# Swapping side chains on a minibinder for HndA

A tyrosine sits in a loop of NADP-reducing hydrogenase subunit HndA, beside a phenylalanine at the end of a helix. This aromatic pair is part of the site targeted here by a 66-residue minibinder. All structures and outcomes below are model predictions, so experiments might show different effects on binding.

Target sequence: MALAAAHSIGLTQRQAIDQLINDHRGRPGALLTVLERIQEAQPRKFLPAEVLRYVAAAMRIPLSRVFSVVTFYAFFNLTPQGDNTVCICRGTACHTRGSRDLLERLKLELGLTDTGPGEGSADKVSLTTPDSRFTVRTVACFGQCALAPVVEINRNIHGHMNEREMHKAIQALR

Starting binder: SKFSFEEIKELIKEYGIPVDYEEIEKAFEEAKKGDEEALRAFFEMLFKAFEGNHEALEKLFEILFQ

Modelled complex:
Amino acid sequence: MALAAAHSIGLTQRQAIDQLINDHRGRPGALLTVLERIQEAQPRKFLPAEVLRYVAAAMRIPLSRVFSVVTFYAFFNLTPQGDNTVCICRGTACHTRGSRDLLERLKLELGLTDTGPGEGSADKVSLTTPDSRFTVRTVACFGQCALAPVVEINRNIHGHMNEREMHKAIQALR
Amino acid sequence: SKFSFEEIKELIKEYGIPVDYEEIEKAFEEAKKGDEEALRAFFEMLFKAFEGNHEALEKLFEILFQ
């Protein structure tokens, strides 16, 4: 299993992953730390399935458990990410205060008006601009409903977001 | 398969996780009704609260996905 996954992953990347695993073996939270470091080292900041298979085999962790971690922990990305990320809360408090309008305006501003293959029942649906400069996604809740509508831009939380402020933030990142 | 909210509360206390208990308990009660969006909201609140604490996250996953 590890050898088959190794054929899908270049030697330099395999060696880097092995070093990360060895450096964190036996430490609490090793899987999460290893996955975090791999994602941050990837050019597009994501974890391809072949990498997840390799890590699972090398750490002797069931692949299903590794996949559950990556699927349920929003920090991890299964698809290539743009240079900038925008995550809009779609929860009830934020929806009531206009997050749907914010999402629609952002999609129009960035040219992401189709529903694409990344929309639907998948938990980690995201839309990336063709030039790879922006990725837009949603979450059900940031746990900060008092600040609604909440938007996260490049991991910075913005409360009470409105269309004008969002446009200014996006313009600054172009 | 099924986890107890008490297990999660003990973990939050053990690691000093900064969380609004009222909000997360409300989300749990909604999630118990079986609604998929409510369940997702509960998990997303939990993981956001635990973000950065890999030891605590590891234990959280053990509770949720045994």

The tyrosine is the target's Y73. Binder helix 4 lies against it and reaches target L32 through E36, while helix 3 spans target F72 and the loop around A140. Each mutant is built from the best design so far and compared with it.

## L57F

L57F is computed to be strongly unfavorable. The original leucine, on helix 4, nestles against target L32 and Y73. With phenylalanine, the model cannot place the binder reliably, perhaps because the rigid ring is too large for that space. Leucine stays.

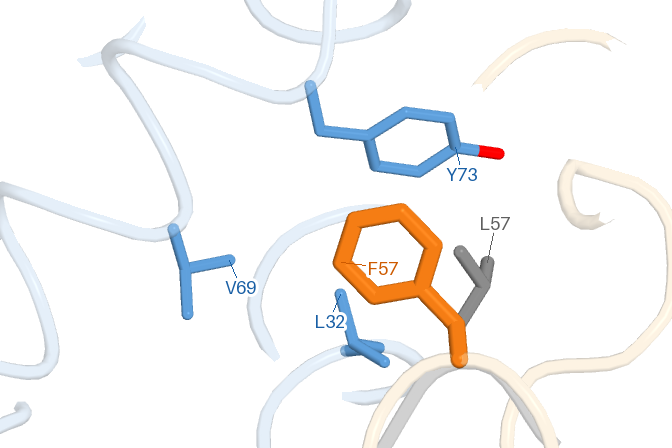
L57F overlaid on the earlier pose, with the old side chain gray, the new one orange, and target L32, V69 and Y73 blue. Throughout, dashed lines are the polar contacts of just the one model drawn; the description keeps to bonds found in a majority of the models.

## E37W + R40Q

E37W + R40Q is expected to make little difference. On helix 3, tryptophan rests against target R90, which the glutamate only grazed. Glutamine removes a positive charge near R90 and touches target A122 instead of D123. These plausible contacts bring no net gain, and neither swap is kept.

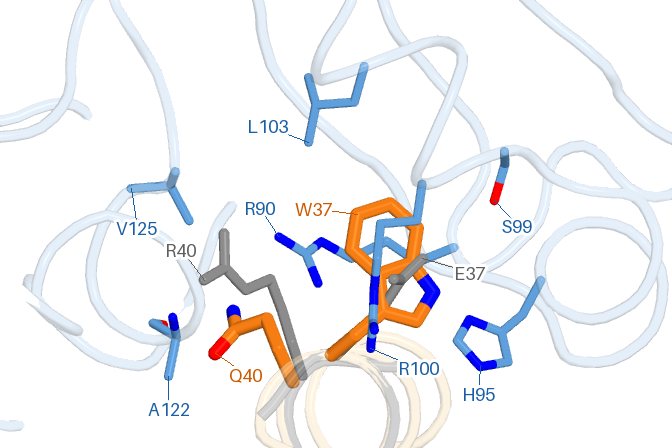
E37W + R40Q near target R90 and A122, with the old binder overlaid on the new pose.

## E44D

E44D makes the design more likely to bind, by the model. Both acids hydrogen-bond from helix 3 to the backbone of target A140. Aspartate gives up packing against target V139 and A140, while binder A41 settles onto A140. The shorter side chain may let the helix sit closer to this loop. E44D is carried forward.

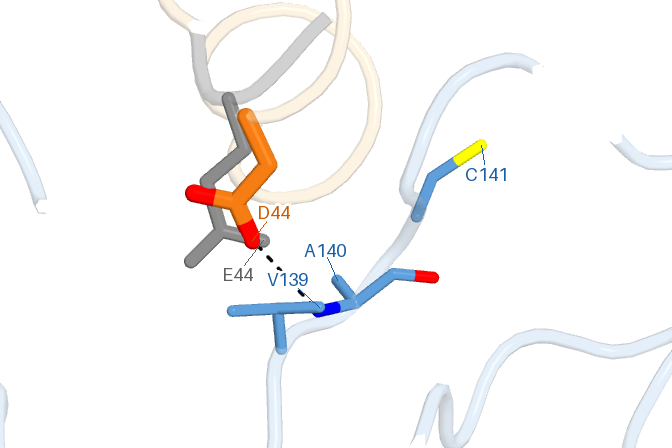
E44D beside target V139, A140 and C141.

## E62D

E62D is expected to hurt badly. The helix 4 glutamate only brushes target R65, yet shortening it leaves no trustworthy model of the complex. So slight a contact does not explain the result. E62 stays.

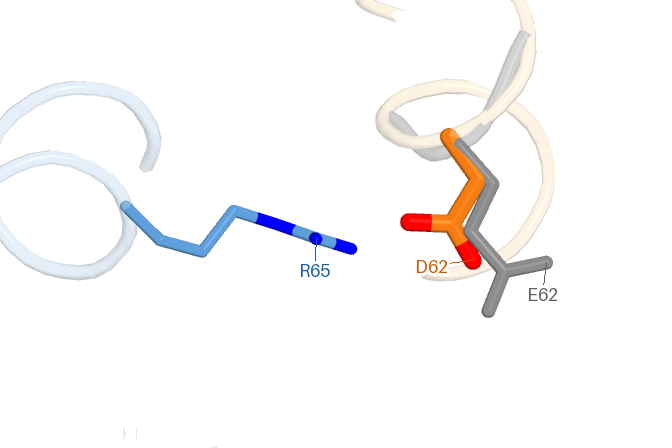
E62D near target R65, overlaid on the earlier pose.

## F47A + K48Y

F47A + K48Y is computed to be favorable. On helix 3, alanine keeps the phenylalanine's contact with target Y73 but lets go of F72. Next door, the lysine's salt bridge to target E152 gives way to a tyrosine lying against target A74, V139 and F142.

Binder R40 also gains a hydrogen bond to the target's F72 backbone and moves away from R90. Covering nonpolar surface may outweigh the lost salt bridge, though neither swap can take the credit alone. Both join the best design so far.

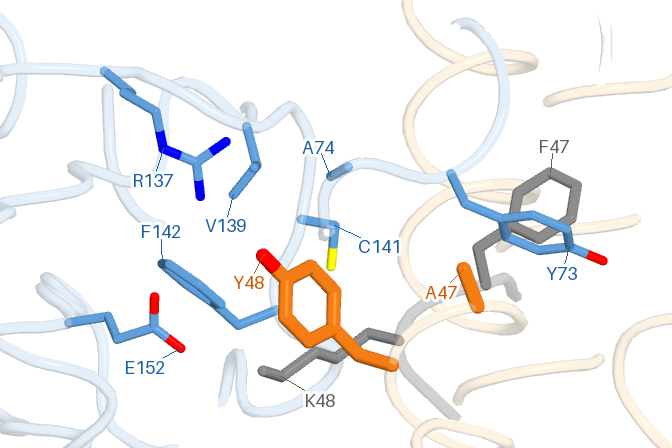
F47A + K48Y among target Y73, A74, V139, F142 and E152.

## Y48L

With Y48L, the model finds binding less likely. Leucine still reaches target F142 but misses A74 and V139, and binder R40 loses its hydrogen bond to the target backbone. A hydrophobic side chain alone seems insufficient here, with tyrosine's longer, flatter shape covering more of the patch. Y48 is retained.

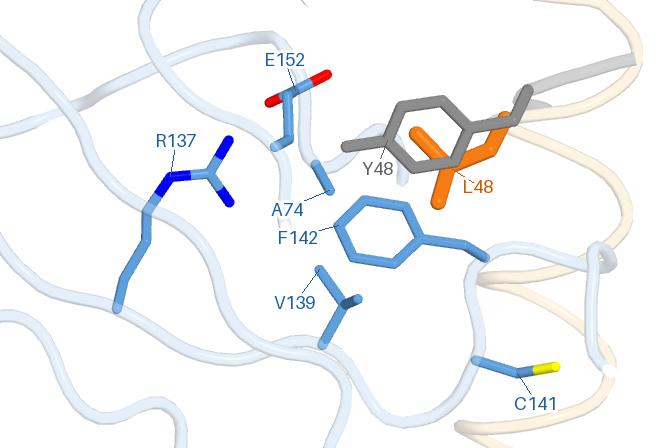
Y48L facing target A74, V139 and F142.

## L57F + L60P

The L57F + L60P mutant is far less likely to bind, by the model. Binder L57 had touched target Y73 and F75, with a backbone hydrogen bond to Y73, while L60 only skimmed Y73. No dependable pose emerges for the mutant. Proline may disrupt helix 4, but L57F was already damaging alone in the starting design. Both leucines stay.

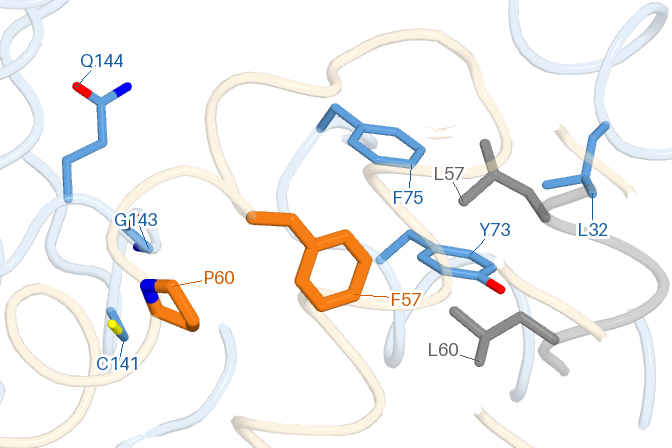
L57F + L60P overlaid on the earlier pose, near target L32, Y73 and F75.

## M45Q

M45Q is computed to be neutral. Methionine and glutamine both reach from helix 3 to target C141 and G143, suggesting that this spot accepts a flexible side chain whether polar or not. Methionine remains.

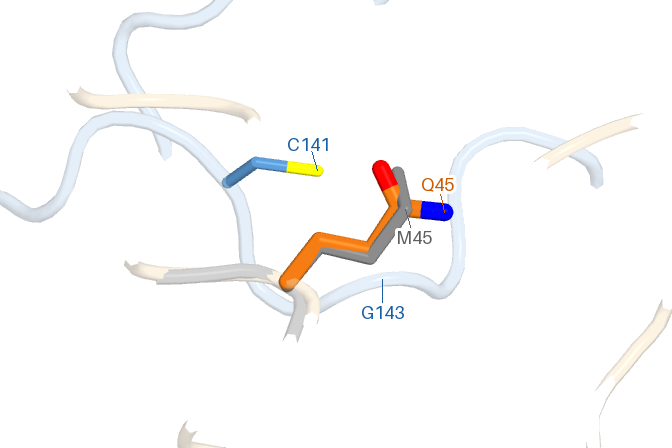
M45Q beside target C141 and G143.

## A41R

A41R is expected neither to help nor to hurt. The helix 3 alanine touches target A140, whereas arginine meets C141. Changes elsewhere may cancel out: binder A47 picks up target F72, for instance, while binder H54 loses its hydrogen bond to target E36. The swap is dropped.

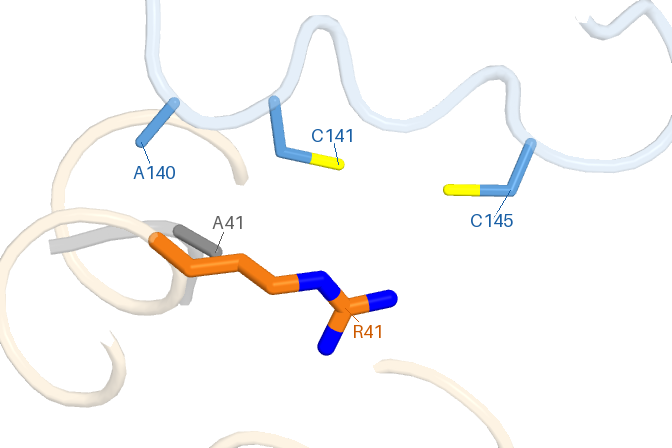
A41R near target A140, C141 and C145.

## L60H + F61Y

L60H + F61Y is computed to be unfavorable. On helix 4, histidine contacts target F72 and hydrogen-bonds to Y73, which leucine hardly reached. Tyrosine adds a hydrogen bond to target S68 but loses the phenylalanine's packing against R65 and F72. The new bonds may not repay the cost of taking polar groups out of water, though the two effects cannot be separated. Neither swap is kept.

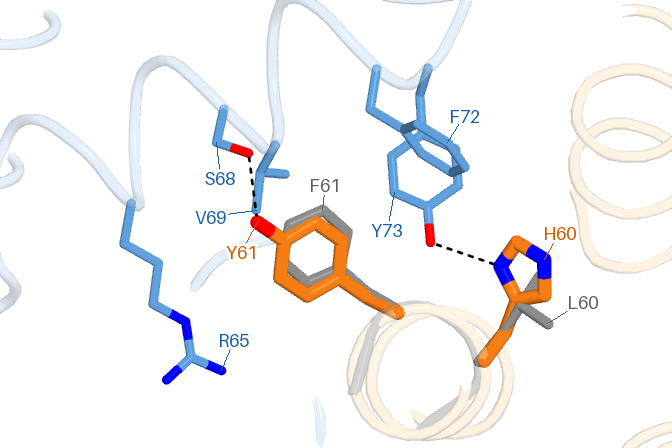
L60H + F61Y against target S68, V69, F72 and Y73.

## D44E

D44E is expected to hurt. Glutamate keeps the hydrogen bond to target A140 and trades contact with C141 for V139. Binder R40 leaves A140 and again sits near the positive charge of target R90. This reversal supports the preference for the shorter acid, now with different neighbors, so D44 stays.

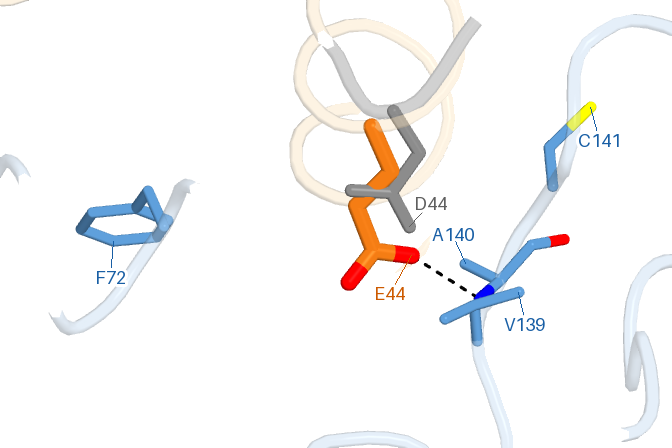
D44E beside target V139, A140 and C141.

## F43V + H54L

By the model, F43V + H54L leaves binding about as likely as before. Valine on helix 3 preserves the contact with target F72. Leucine on helix 4 loses histidine's hydrogen bonds to target T33 and E36, but still lies against both and reaches F75. Added packing along helix 4 may offset those bonds and the reduced contact at binder Y48. The pair is set aside.

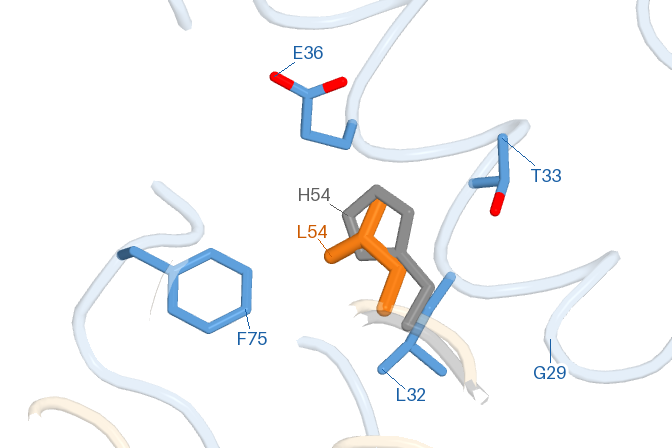
H54L among target L32, T33, E36 and F75.

## E51R

E51R is expected to help. In the binder loop between helices 3 and 4, glutamate had touched target F75 and formed a salt bridge with R155. Arginine keeps the F75 contact, lies against R155 and pairs with target E152, the acid that binder K48 once engaged. The new bridge and packing apparently outweigh having two positive charges close together. E51R is carried forward.

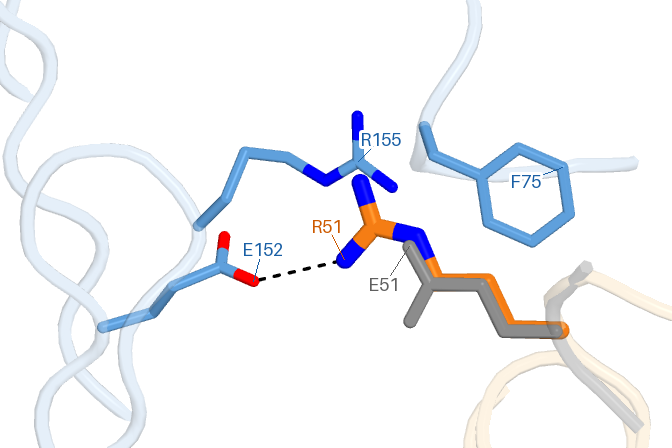
E51R with target F75, E152 and R155.

## H54N

H54N has little computed effect. Asparagine retains the hydrogen bonds to target T33 and E36, although its packing shrinks to L32. Together with the earlier leucine mutant, this suggests that several kinds of side chain can serve here. Histidine remains.

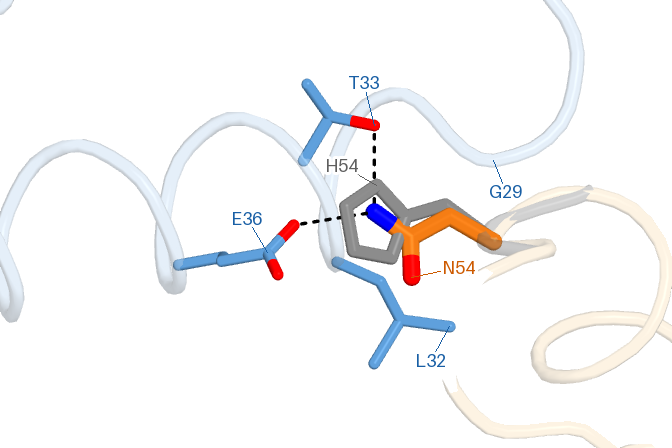
H54N beside target G29, L32, T33 and E36.

## E23N

E23N is computed to be neither favorable nor unfavorable. Both side chains sit on helix 2 at the fringe of the interface, scarcely reaching target G143 and C145, so there is probably little to gain or lose. E23 stays.

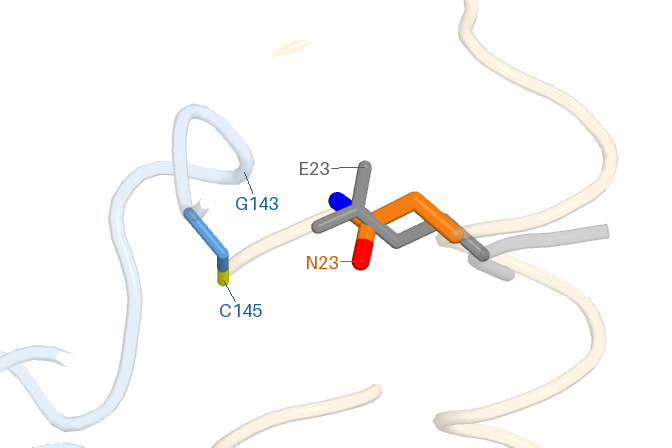
E23N near target G143 and C145.

## D44K + F65I

D44K + F65I makes binding much less likely, by the model. Lysine abandons the target's A140 backbone to touch F72 and form a salt bridge with D123. Binder R40 and A41 also leave A140, and binder E37 loses its bridge to target R90. On helix 4, isoleucine gives up the phenylalanine's contact with target F72. Either swap could contribute to the decline, and both are discarded.

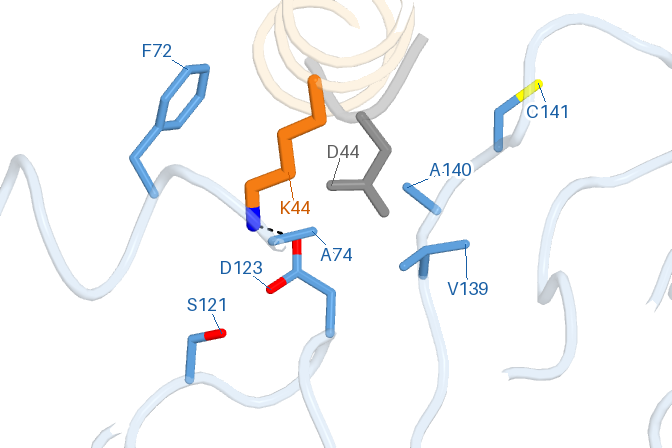
D44K among target F72, D123, A140 and C141.

## The final design

The best design overall carries E44D + F47A + K48Y + E51R. It is predicted to be far more likely to bind than the starting design, and its interface is modelled with confidence.

Final binder: SKFSFEEIKELIKEYGIPVDYEEIEKAFEEAKKGDEEALRAFFDMLAYAFRGNHEALEKLFEILFQ

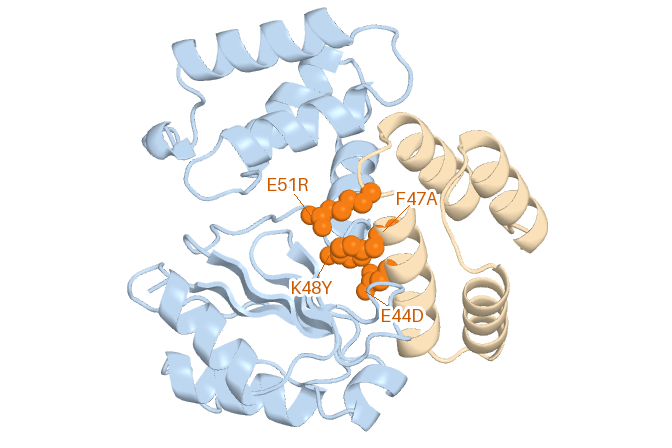
The final complex, with the target pale blue, the binder pale orange and side chains that differ from the start as orange spheres.

## What HndA wants from a binder

Along binder helix 3 and the following loop, the predictions favor a short acid at 44 to meet the target's A140 backbone, a tyrosine at 48 to cover V139 and F142, and an arginine at 51 to pair with E152. Alongside that tyrosine, alanine suffices at binder position 47.

On helix 4, they favor keeping nonpolar L57, F61 and F65 around the target's F72 and Y73, along with E62, which forms a salt bridge with target R65 in the final model. Binder positions 23, 41, 45 and 54 appear more forgiving.

The predictions argue against phenylalanine at 57, aspartate at 62, leucine at 48 and glutamate at 44, as well as the pairs L57F + L60P, L60H + F61Y and D44K + F65I. An added hydrogen bond or salt bridge is not enough on its own, and should be weighed against the packing it displaces.